# Shaping a nanobody against ENPP4

Target sequence, human ENPP4: LPPKLLLVSFDGFRADYLKNYEFPHLQNFIKEGVLVEHVKNVFITKTFPNHYSIVTGLYEESHGIVANSMYDAVTKKHFSDSNDKDPFWWNEAVPIWVTNQLQENRSSAAAMWPGTDVPIHDTISSYFMNYNSSVSFEERLNNITMWLNNSNPPVTFATLYWEEPDASGHKYGPEDKENMSRVLKKIDDLIGDLVQRLKMLGLWENLNVIITSDHGMTQCSQDRLINLDSCIDHSYYTLIDLSPVAAILPKINRTEVYNKLKNCSPHMNVYLKEDIPNRFYYQHNDRIQPIILVADEGWTIVLNESSQKLGDHGYDNSLPSMHPFLAAHGPAFHKGYKHSTINIVDIYPMMCHILGLKPHPNNGTFGHTKCLLVDQWCI

Starting nanobody sequence: EVQLVESGGGVVQPGRSLRLSCAASGFTVSNNWMGWVRQAPGKGLEWIGDIYSGGSRFYNPSLKSLVTISRDDSTNTLYLQMNSLRAEDTAIYYCATGKDYYSLAFDIWGKGTLVTVSS

Structure prediction before any mutation:
């Protein structure tokens, strides 16, 4: 009887929401399982890169999904959240659902996880949903539990993605206690639905479940804008991505563009690609542009216009506000164990261990997560 | 004390629609999973469907196209909408809930409401 794993992401779930709001269903899940209070994600702290880092164990420079908006200078291809289906973008790594599905008598299933509706290395999950944000959690839950319960060969690895609290975090900002409380209560109710459905189907006792997220959220303000147009004319560069990490492709000499930008704002760091701090592991990929601009936390880079966002993410991955959490329950995990911190890339080798898969080369450290697992010695 | 009271039953012509209500007291309908079950004359209990605290709904596959479960949190009421009724839909209809949220069985039942589909 092969081990089974369901990986769930609630986008933009900041780690300290757990301490600042009430989650009766998630707290029951944690009490019977494990909690990692902070997950240090990868830079840049954006949705597509971090979801792919979870399932590949790789830094962004290594898996090739380096932002939510990208340009490849060799092929002249563009990537965005509305133009993400070309396998070209995804083929620099092998995600865990591909490795799992290639095992004898195993299938993979996906309900909206980034990249799962794209054939990667000519392989797509046996069961998947084409991405559509209008599809309800109920429908995603119905599909994923049906596939876990009724598939041949059996689904042994499944993913489920939900857009909240990220969407509301952008709209209201994380400091809006009234609106965020309502949003987070709804998410806890949906976690309750998930757990109850798994119990009703007889899956709960033998299924490993990870509930995690890709990043947090920080408060933005109209008082914290960096007007790029005040520093440099549009004709000098092509803008690949804007805020909070701008990706700048110079149209003139790179040094000239750099010099126009370097003193633009004390609240923004300007890096030539070779000068990007080593701790970001964000340099060695052609999709990373020759100049990047990194705003300070809570600052927004704009093109001579106001910002509509009250919350944002993408900032330095050392910031606690950018960190999600991880909770897990199932036969592989201890009961009632709390752990302080792991790296988001550590999730992949842990998942490979649970599933009995040989991990591809990656940046994760199995030792960081072994205390979560019942079959491992822990000091 | 938890109580469930169904209403809306009666005699209805084939092909018509009917909405049953289940008024709950002693708990909040959105704090638990709740469901509908029916029993035709001389037959066993037949599960219709459930609604969970987050609003997710699951139905008996044989009835899925004919029924819709909903609830109104402001009136603490569960509903069963039935469409294109047939004579075989004649039954006593019960709403029910578990003893607590993670119960796997219906422990608390209403008294039922009779629906007769007859010309």
């Amino acid at each position: 009887l092969p081990p089974k794993l369901l990986l769930v992401s609630f986008d933009g779930f900041r780690a300290d929401y757990l301490k600042n709001y009430e989650f009766p269903h998630l707290q029951n899940f944690i009490k019977e399982g494990v909690l990692v209070e902070h997950v240090k994600n990868v830079f840049i702290t954006k949705t597509f890169p971090n979801h792919y880092s979870i399932v590949t164990g790789l830094y962004e420079e290594s898996h090739g999904i380096v932002a939510n908006s990208m340009y490849d200078a060799v092929t002249k291809k563009h990537f965005s959240d509305s133009n993400d289906k070309d396998p070209f973008w995804w083929n620099e790594a092998v995600p865990i659902w591909v490795t799992n599905q290639l095992q004898e008598n195993r299938s993979s299933a996906a309900a909206m996880w980034p990249g799962t509706d794209v054939p990667i290395h000519d392989t797509i999950s046996s069961y998947f949903m084409n991405y559509n944000s209008s599809v309800s959690f109920e429908e995603r839950l119905n599909n994923i539990t049906m596939w876990l319960n009724n598939s041949n060969p059996p689904v042994t690895f499944a993913t489920l993605y939900w857009e909240e609290p990220d969407a509301s975090g952008h709209k209201y900002g994380p400091e809006d206690k009234e609106n965020m409380s309502r949003v987070l209560k709804k998410i806890d109710d949906l976690i309750g639905d998930l757990v109850q459905r798994l119990k009703m189907l007889g899956l709960w006792e033998n299924l490993n479940v990870i509930i995690t997220s890709d990043h947090g959220m920080t408060q933005c303000s109209q008082d914290r804008l960096i007007n790029l147009d005040s520093c440099i004319d549009h004709s000098y560069y092509t803008l690949i991505d804007l805020s909070p990490v701008a990706a700048i492709l110079p149209k003139i000499n790179r040094t000239e563009v750099y010099n126009k930008l370097k003193n633009c704002s004390p609240h923004m760091n300007v890096y030539l690609k070779e000068d990007i701090p080593n701790r970001f592991y964000y340099q060695h990929n052609d999709r990373i542009q020759p100049i990047i601009l990194v705003a300070d936390e809570g600052w927004t880079i704009v093109l001579n216009e106001s910002s509509q966002k009250l919350g944002d993410h993408g900032y330095d991955n050392s910031l606690p506000s950018m960190h999600p959490f991880l909770a897990a329950h199932g036969p592989a995990f201890h009961k009632g164990y709390k752990h302080s911190t792991i790296n988001i890339v550590d999730i992949y080798p842990m998942m490979c261990h649970i599933l009995g898969l040989k991990p591809h080369p990656n940046n994760g450290t199995f030792g960081h997560t072994k205390c979560l697992l019942v079959d491992q010695w822990c000091i | 004390e938890v109580q469930l009271v169904e209403s809306g039953g009666g005699v209805v012509q084939p092909g018509r629609s009917l909405r049953l209500s289940c008024a709950a007291s002693g708990f909040t309908v959105s704090n638990n999973w709740m469901g509908w079950v029916r029993q035709a004359p001389g037959k066993g209990l037949e599960w219709i469907g459930d609604i969970y605290s987050g609003g997710s709904r699951f139905y008996n596959p044989s009835l899925k196209s004919l029924v819709t479960i909903s609830r109104d949190d402001s009136t603490n009421t569960l509903y069963l909408q039935m469409n294109s009724l047939r004579a075989e839909d004649t039954a006593i209809y019960y709403c029910a809930t578990g003893k607590d949220y993670y119960s796997l069985a219906f422990d608390i039942w209403g008294k039922g409401t009779l629906v007769t589909v007859s010309s």

The site is a helical surface of ENPP4. The binder's CDR2 loop surrounds target Asp193 with hydrogen bonds and forms a salt bridge with target Glu138. Binder Trp33 in CDR1 rests against target Gln196 and Met200, while CDR3 spans the target from His25 to Lys199.

All structures and outcomes here are computed predictions, and none has been confirmed by experiment. Residues are numbered sequentially along each chain, without an antibody numbering scheme. Each step mutates the running best, which is initially the starting nanobody.

## CDR1 and its neighbouring loops

Problem: Tell me if Asn31Ser compromises binding.

Solution: Yes, predicted binding is probably compromised, so the starting design stays. Neither side chain at this CDR1 position holds a lasting contact with the target, and the contacts do not explain the result.

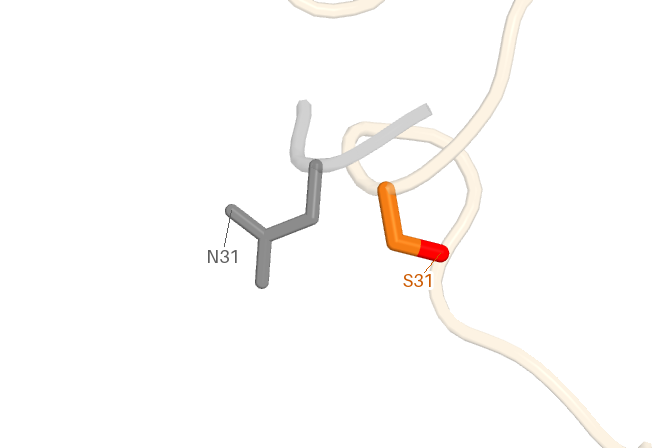
Asn31Ser, with no target residue near enough to draw; close-ups show old side chains in gray, new ones in orange and target residues in blue. These views use one predicted model apiece and draw its polar contacts as dashes; a bond that most other predictions lack is treated as absent in the text.

Problem: After Asn31Ser/Tyr101Phe/Tyr102Glu, how well does this binder bind?

Solution: It is predicted to bind about as well as before, and the mutations are not kept. In CDR3, Phe101 lacks the hydroxyl that bonds to the backbone of target Gly192, and it touches only target Gln196. Glu102 gives up the tyrosine's contacts with target His25 and Val195 and just grazes Lys199. The binder shifts position, which may offset these losses.

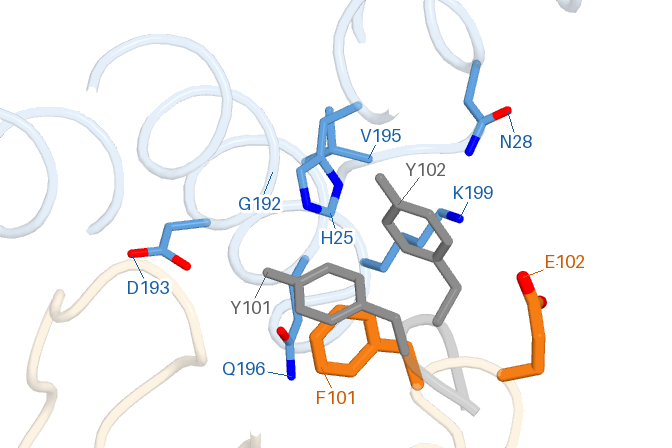
Tyr101Phe/Tyr102Glu beside target His25, Gly192, Val195, Gln196 and Lys199.

Problem: Does Asn31Ser/Ser53Val leave binding unchanged?

Solution: No, predicted binding goes down sharply, and the pair is dropped. Ser53 in CDR2 bonds through its backbone to target Asp193, whereas the variant cannot be placed reliably on the target. The fall exceeds that of Asn31Ser alone, suggesting that valine, which branches close to the backbone, disturbs this loop.

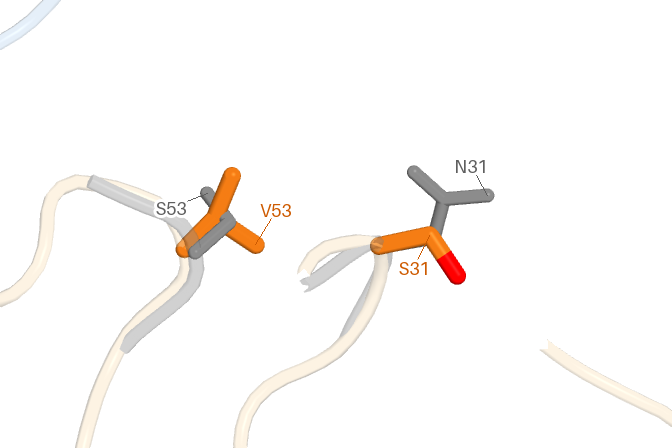
Asn31Ser/Ser53Val, with the old binder laid onto the new pose.

Problem: I would be grateful to learn whether the Asn31Ser/Leu104Tyr variant is expected to keep, gain or lose binding.

Solution: It is expected to lose binding, with some doubt, and is set aside. Tyr104 in CDR3 lies against target Lys199 and Met200 just as leucine does, so the ring finds no new partner. Asn31Ser alone fares similarly, so the tyrosine cannot be blamed.

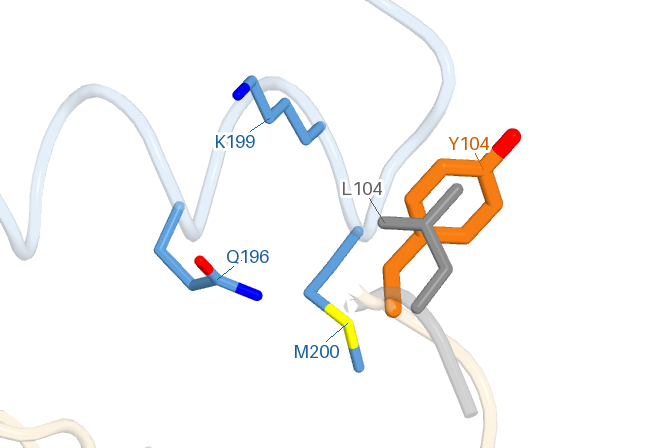
Leu104Tyr beside target Gln196, Lys199 and Met200.

## The base and tip of CDR3, with nearby positions

Problem: Characterise the effect of Asn31Ser/Gly98Pro on binding to the target.

Solution: Favourable: predicted binding improves, and this becomes the running best. Neither position holds on to the target, and binder Arg57 even loses its backbone hydrogen bond to target Glu138. Since Asn31Ser alone is probably harmful, the gain points to Pro98. Replacing flexible glycine with proline may steady the base of CDR3.

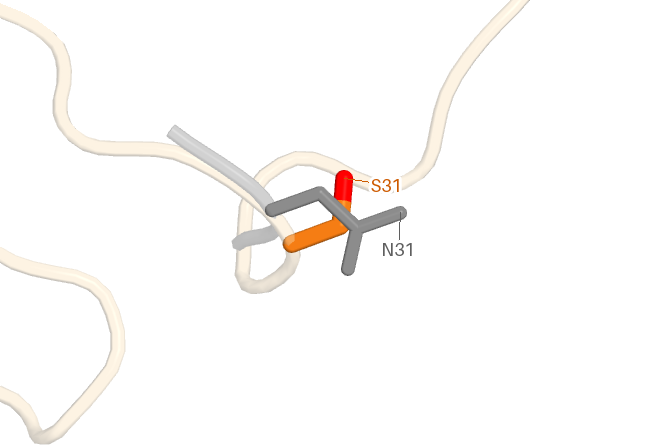
Asn31Ser, with no target residue within drawing range.

Problem: Tell me if Gly35Ser/Ser53Tyr/Thr97Lys/Tyr102Ser/Leu104Ile compromises binding.

Solution: No, modelled binding is intact at about the same level, and the running best stands. Tyr53 keeps the backbone bond to target Asp193 and adds packing against His25, Asp189 and Gly192. Meanwhile, binder positions 102 and 104 let go of the target, and Tyr101 loses its contact with target His25 and its bond to Gly192. Binder Ser35 and Lys97 make no lasting contact. The gains and losses may cancel.

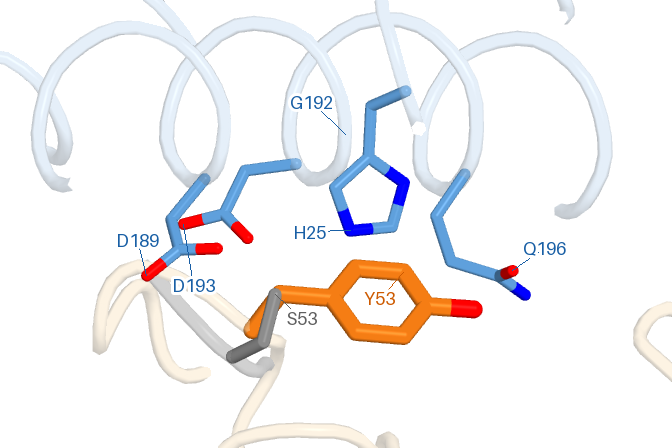
Ser53Tyr among target His25, Asp189, Gly192, Asp193 and Gln196.

Problem: After Pro98Gly/Ser103Pro, how well does this binder bind?

Solution: Far less well than before, by prediction, so the pair is discarded. Binder Ser103 makes a backbone hydrogen bond to target Gln196, while the variant finds no dependable bound arrangement. Proline lacks an amide hydrogen and restricts the backbone, which could spoil this bond, although removing Pro98 may contribute too.

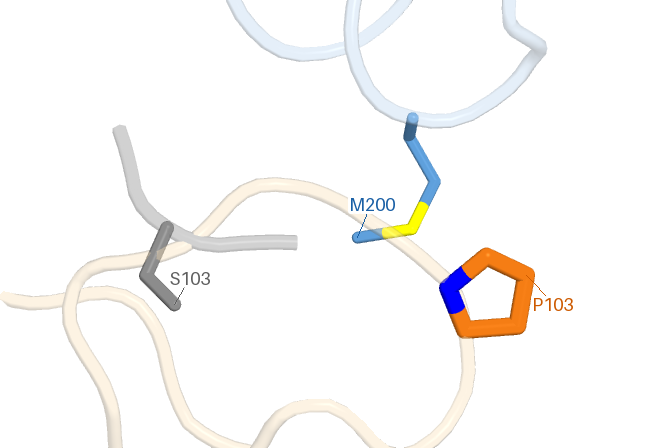
Ser103Pro near target Met200, with the old binder laid onto the new pose.

Problem: Does Pro98Gly/Tyr101Leu leave binding unchanged?

Solution: No, computed binding goes down, and neither mutation is kept. Binder Tyr101 nestles against target His25, Gly192 and Gln196 and bonds to the Gly192 backbone, whereas leucine only brushes His25 and Gln196. Binder Ser53 and Tyr102 also lose hydrogen bonds. An aromatic ring may suit this surface better, consistent with the earlier Phe101 variant, but the loss of Pro98 clouds the comparison.

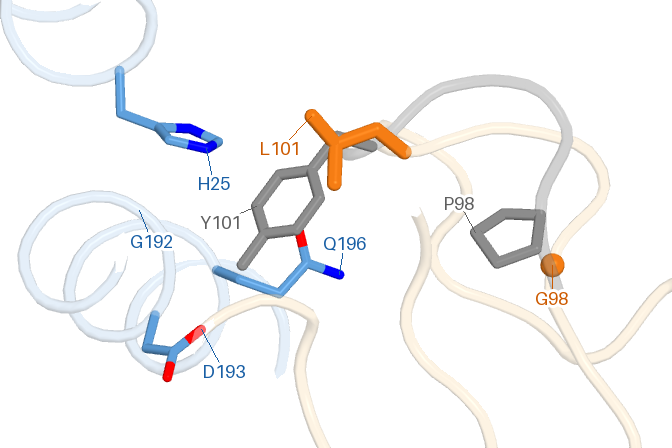
Pro98Gly/Tyr101Leu with target His25, Gly192, Asp193 and Gln196.

Problem: I would be grateful to learn whether the Gly35Ser/Pro98Gly variant is expected to keep, gain or lose binding.

Solution: It is expected to keep binding, without replacing the running best. Neither position engages the target, but binder Tyr101 gains hydrogen bonds with target Asp193 and Gln196. Ser35 may indirectly make up for the missing proline.

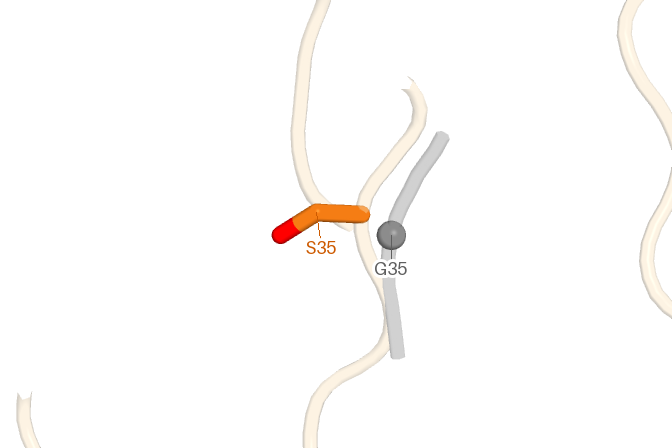
Gly35Ser, with no target residue close enough to show.

Problem: Characterise the effect of Pro98Gly/Phe106Tyr on binding to the target.

Solution: Unfavourable: predicted binding suffers, and the running best stays. Neither CDR3 position has a stable target contact before or after, and binder Tyr101 actually gains a backbone bond to target Gln196. The contacts leave the decline unexplained, and losing Pro98 could be enough to cause it.

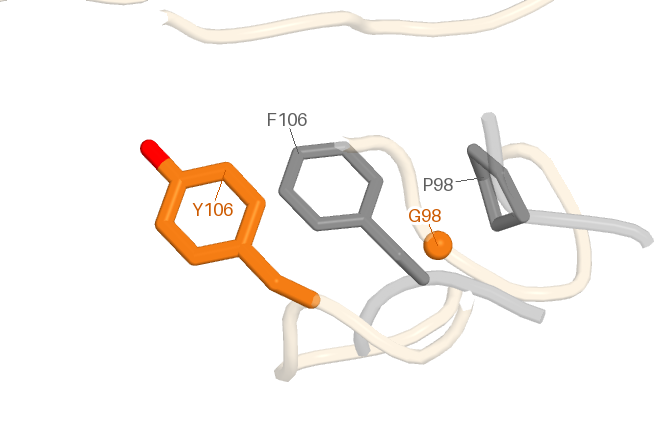
Pro98Gly/Phe106Tyr, with no target residue in range.

Problem: Tell me if Ser53Tyr/Pro98Gly/Lys99Ala/Tyr102Ser/Leu104Ile compromises binding.

Solution: It doesn't; it strengthens predicted binding, and all five mutations enter the running best. Tyr53 covers target His25, Asp189, Gly192 and Gln196, bonds to Gln196 and retains its backbone bond to Asp193. Binder Tyr101 stops packing against target Gly192 and Gln196 and reaches Pro24.

The small Ser102 only skims target Lys199, Ile104 preserves the packing against target Lys199 and Met200, and binder positions 98 and 99 remain unengaged. Tyr53 seems to take over the patch that Tyr101 covers in earlier designs, though no single mutation can claim the gain.

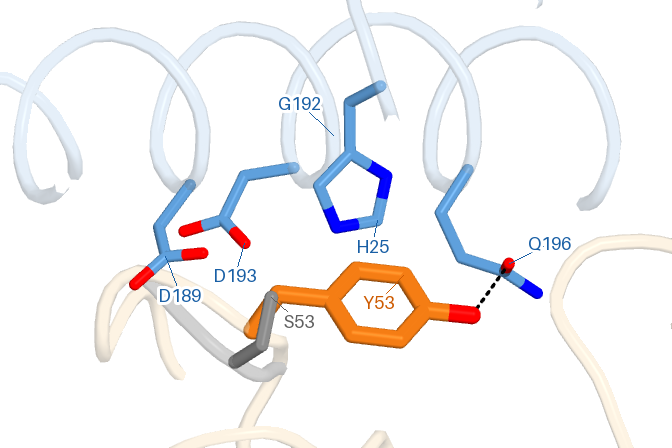
Ser53Tyr with target His25, Asp189, Gly192, Asp193 and Gln196.

## CDR1 and CDR2 near target Asp189

Problem: After Ser31Asp, how well does this binder bind?

Solution: About as well as before, according to the prediction, so Ser31 stays. Aspartate turns a glancing contact with target Lys185 into a salt bridge, but it also sits near the negative charge of target Asp189. Attraction and repulsion may balance. Binder Arg57 and Phe58 lose some packing as well.

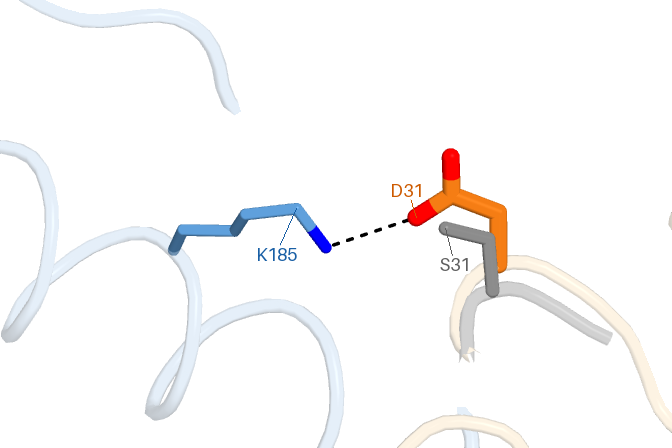
Ser31Asp beside target Lys185.

Problem: Does Gly54Tyr leave binding unchanged?

Solution: No, modelled binding goes down steeply, and Gly54 is retained. The tyrosine keeps the backbone bond to target Asp193 and adds contacts with Lys186, Asp189 and Leu190. However, binder Arg57 loses its packing and salt bridge with target Glu138. Bulk in this turn plausibly displaces the rest of CDR2, costing more than the new contacts return.

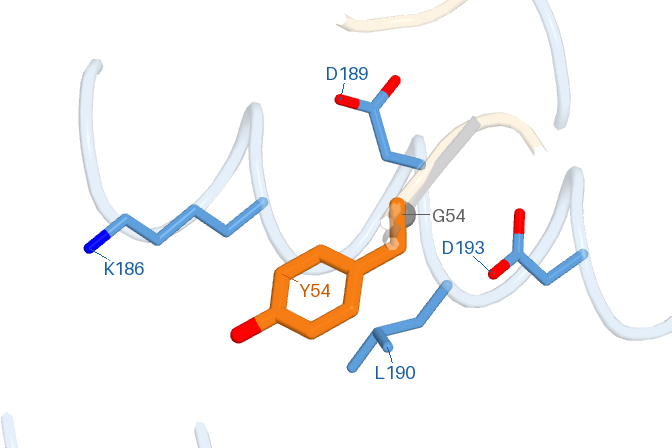
Gly54Tyr among target Lys186, Asp189, Leu190 and Asp193.

## CDR3 and the adjoining CDR1 surface

Problem: I would be grateful to learn whether the Thr97Lys/Ile108Tyr variant is expected to keep, gain or lose binding.

Solution: It is expected to gain binding and becomes the running best. These positions, at opposite ends of CDR3, make no persistent target contact, and the only contact change is that binder Tyr101 leaves target Pro24. The contacts do not account for the gain. Better support for the loop is possible, but neither mutation is tested alone.

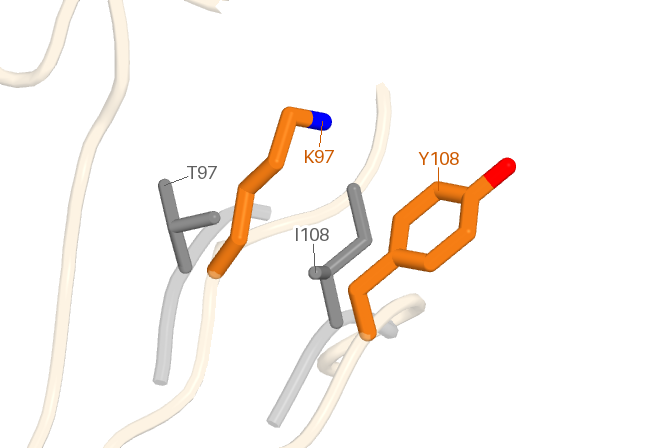
Thr97Lys/Ile108Tyr, with no target residue near enough to appear.

Problem: Characterise the effect of Trp33Phe/Ala99Lys/Ser102Glu on binding to the target.

Solution: Unfavourable: computed binding suffers, and the mutations are not kept. Phe33 still meets target Gln196 but lacks tryptophan's reach to Met200. Binder Ile104 also loses target Met200, and Tyr53 loses its bond to target Gln196, while binder Lys99 has no lasting partner.

Glu102 gains packing against target Asn28 and a salt bridge to target Lys31, and binder Ser31 bonds to target Lys185 and Asp189. These polar additions apparently fail to repay the losses around the methionine, though the three mutations cannot be separated.

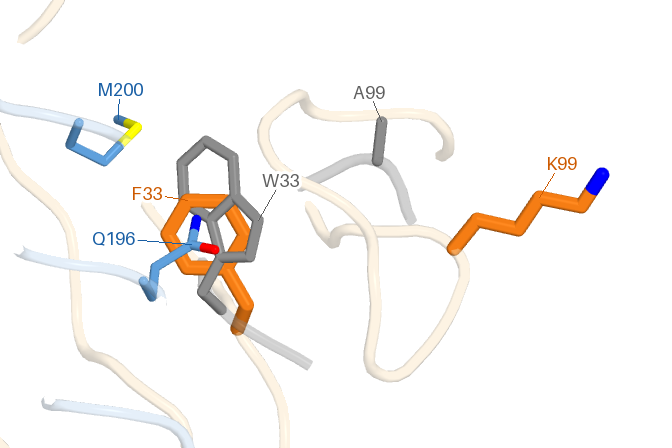
Trp33Phe/Ala99Lys with target Gln196 and Met200.

## The whole interface

The overall best design comes from the Thr97Lys/Ile108Tyr step and is predicted to bind far better than the start, with moderate confidence in its modelled interface. It carries Asn31Ser/Ser53Tyr/Thr97Lys/Lys99Ala/Tyr102Ser/Leu104Ile/Ile108Tyr.

Final sequence: EVQLVESGGGVVQPGRSLRLSCAASGFTVSSNWMGWVRQAPGKGLEWIGDIYYGGSRFYNPSLKSLVTISRDDSTNTLYLQMNSLRAEDTAIYYCAKGADYSSIAFDYWGKGTLVTVSS

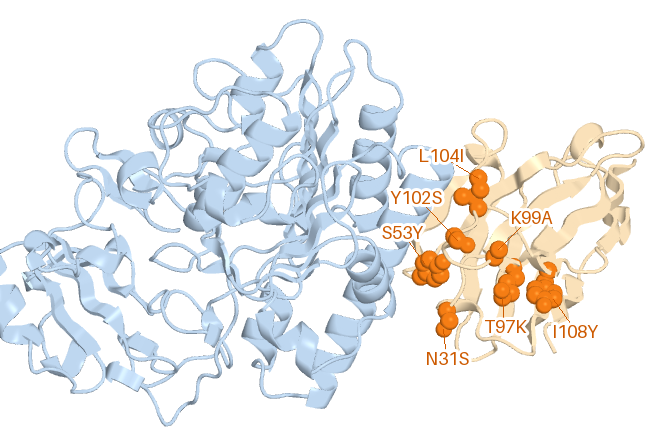
The final complex, with the target in pale blue, the binder in pale orange and side chains that differ from the start as orange spheres.

The predictions favour a binder whose CDR2 backbone, from positions 53 to 56, wraps target Asp193 in hydrogen bonds, with glycine at 54. Alongside it, positively charged Arg57 pairs with target Glu138, and aromatic Tyr52 and Phe58 lie against target Arg197.

The favoured design also offers tyrosines at 53 and 101 to target His25, and covers target Met200 with the large ring of Trp33 and an aliphatic side chain at 104. Binder position 102 can be small in the company of Tyr53, and the ends of CDR3 can matter without touching the target.

The predictions argue against bulk at binder position 54 and valine at 53. On evidence from combined mutations, they also disfavour proline at 103, leucine at 101 and a smaller ring at 33. Variants that add salt bridges at the rim show no predicted gain, so the central hydrogen bonds and packing come first.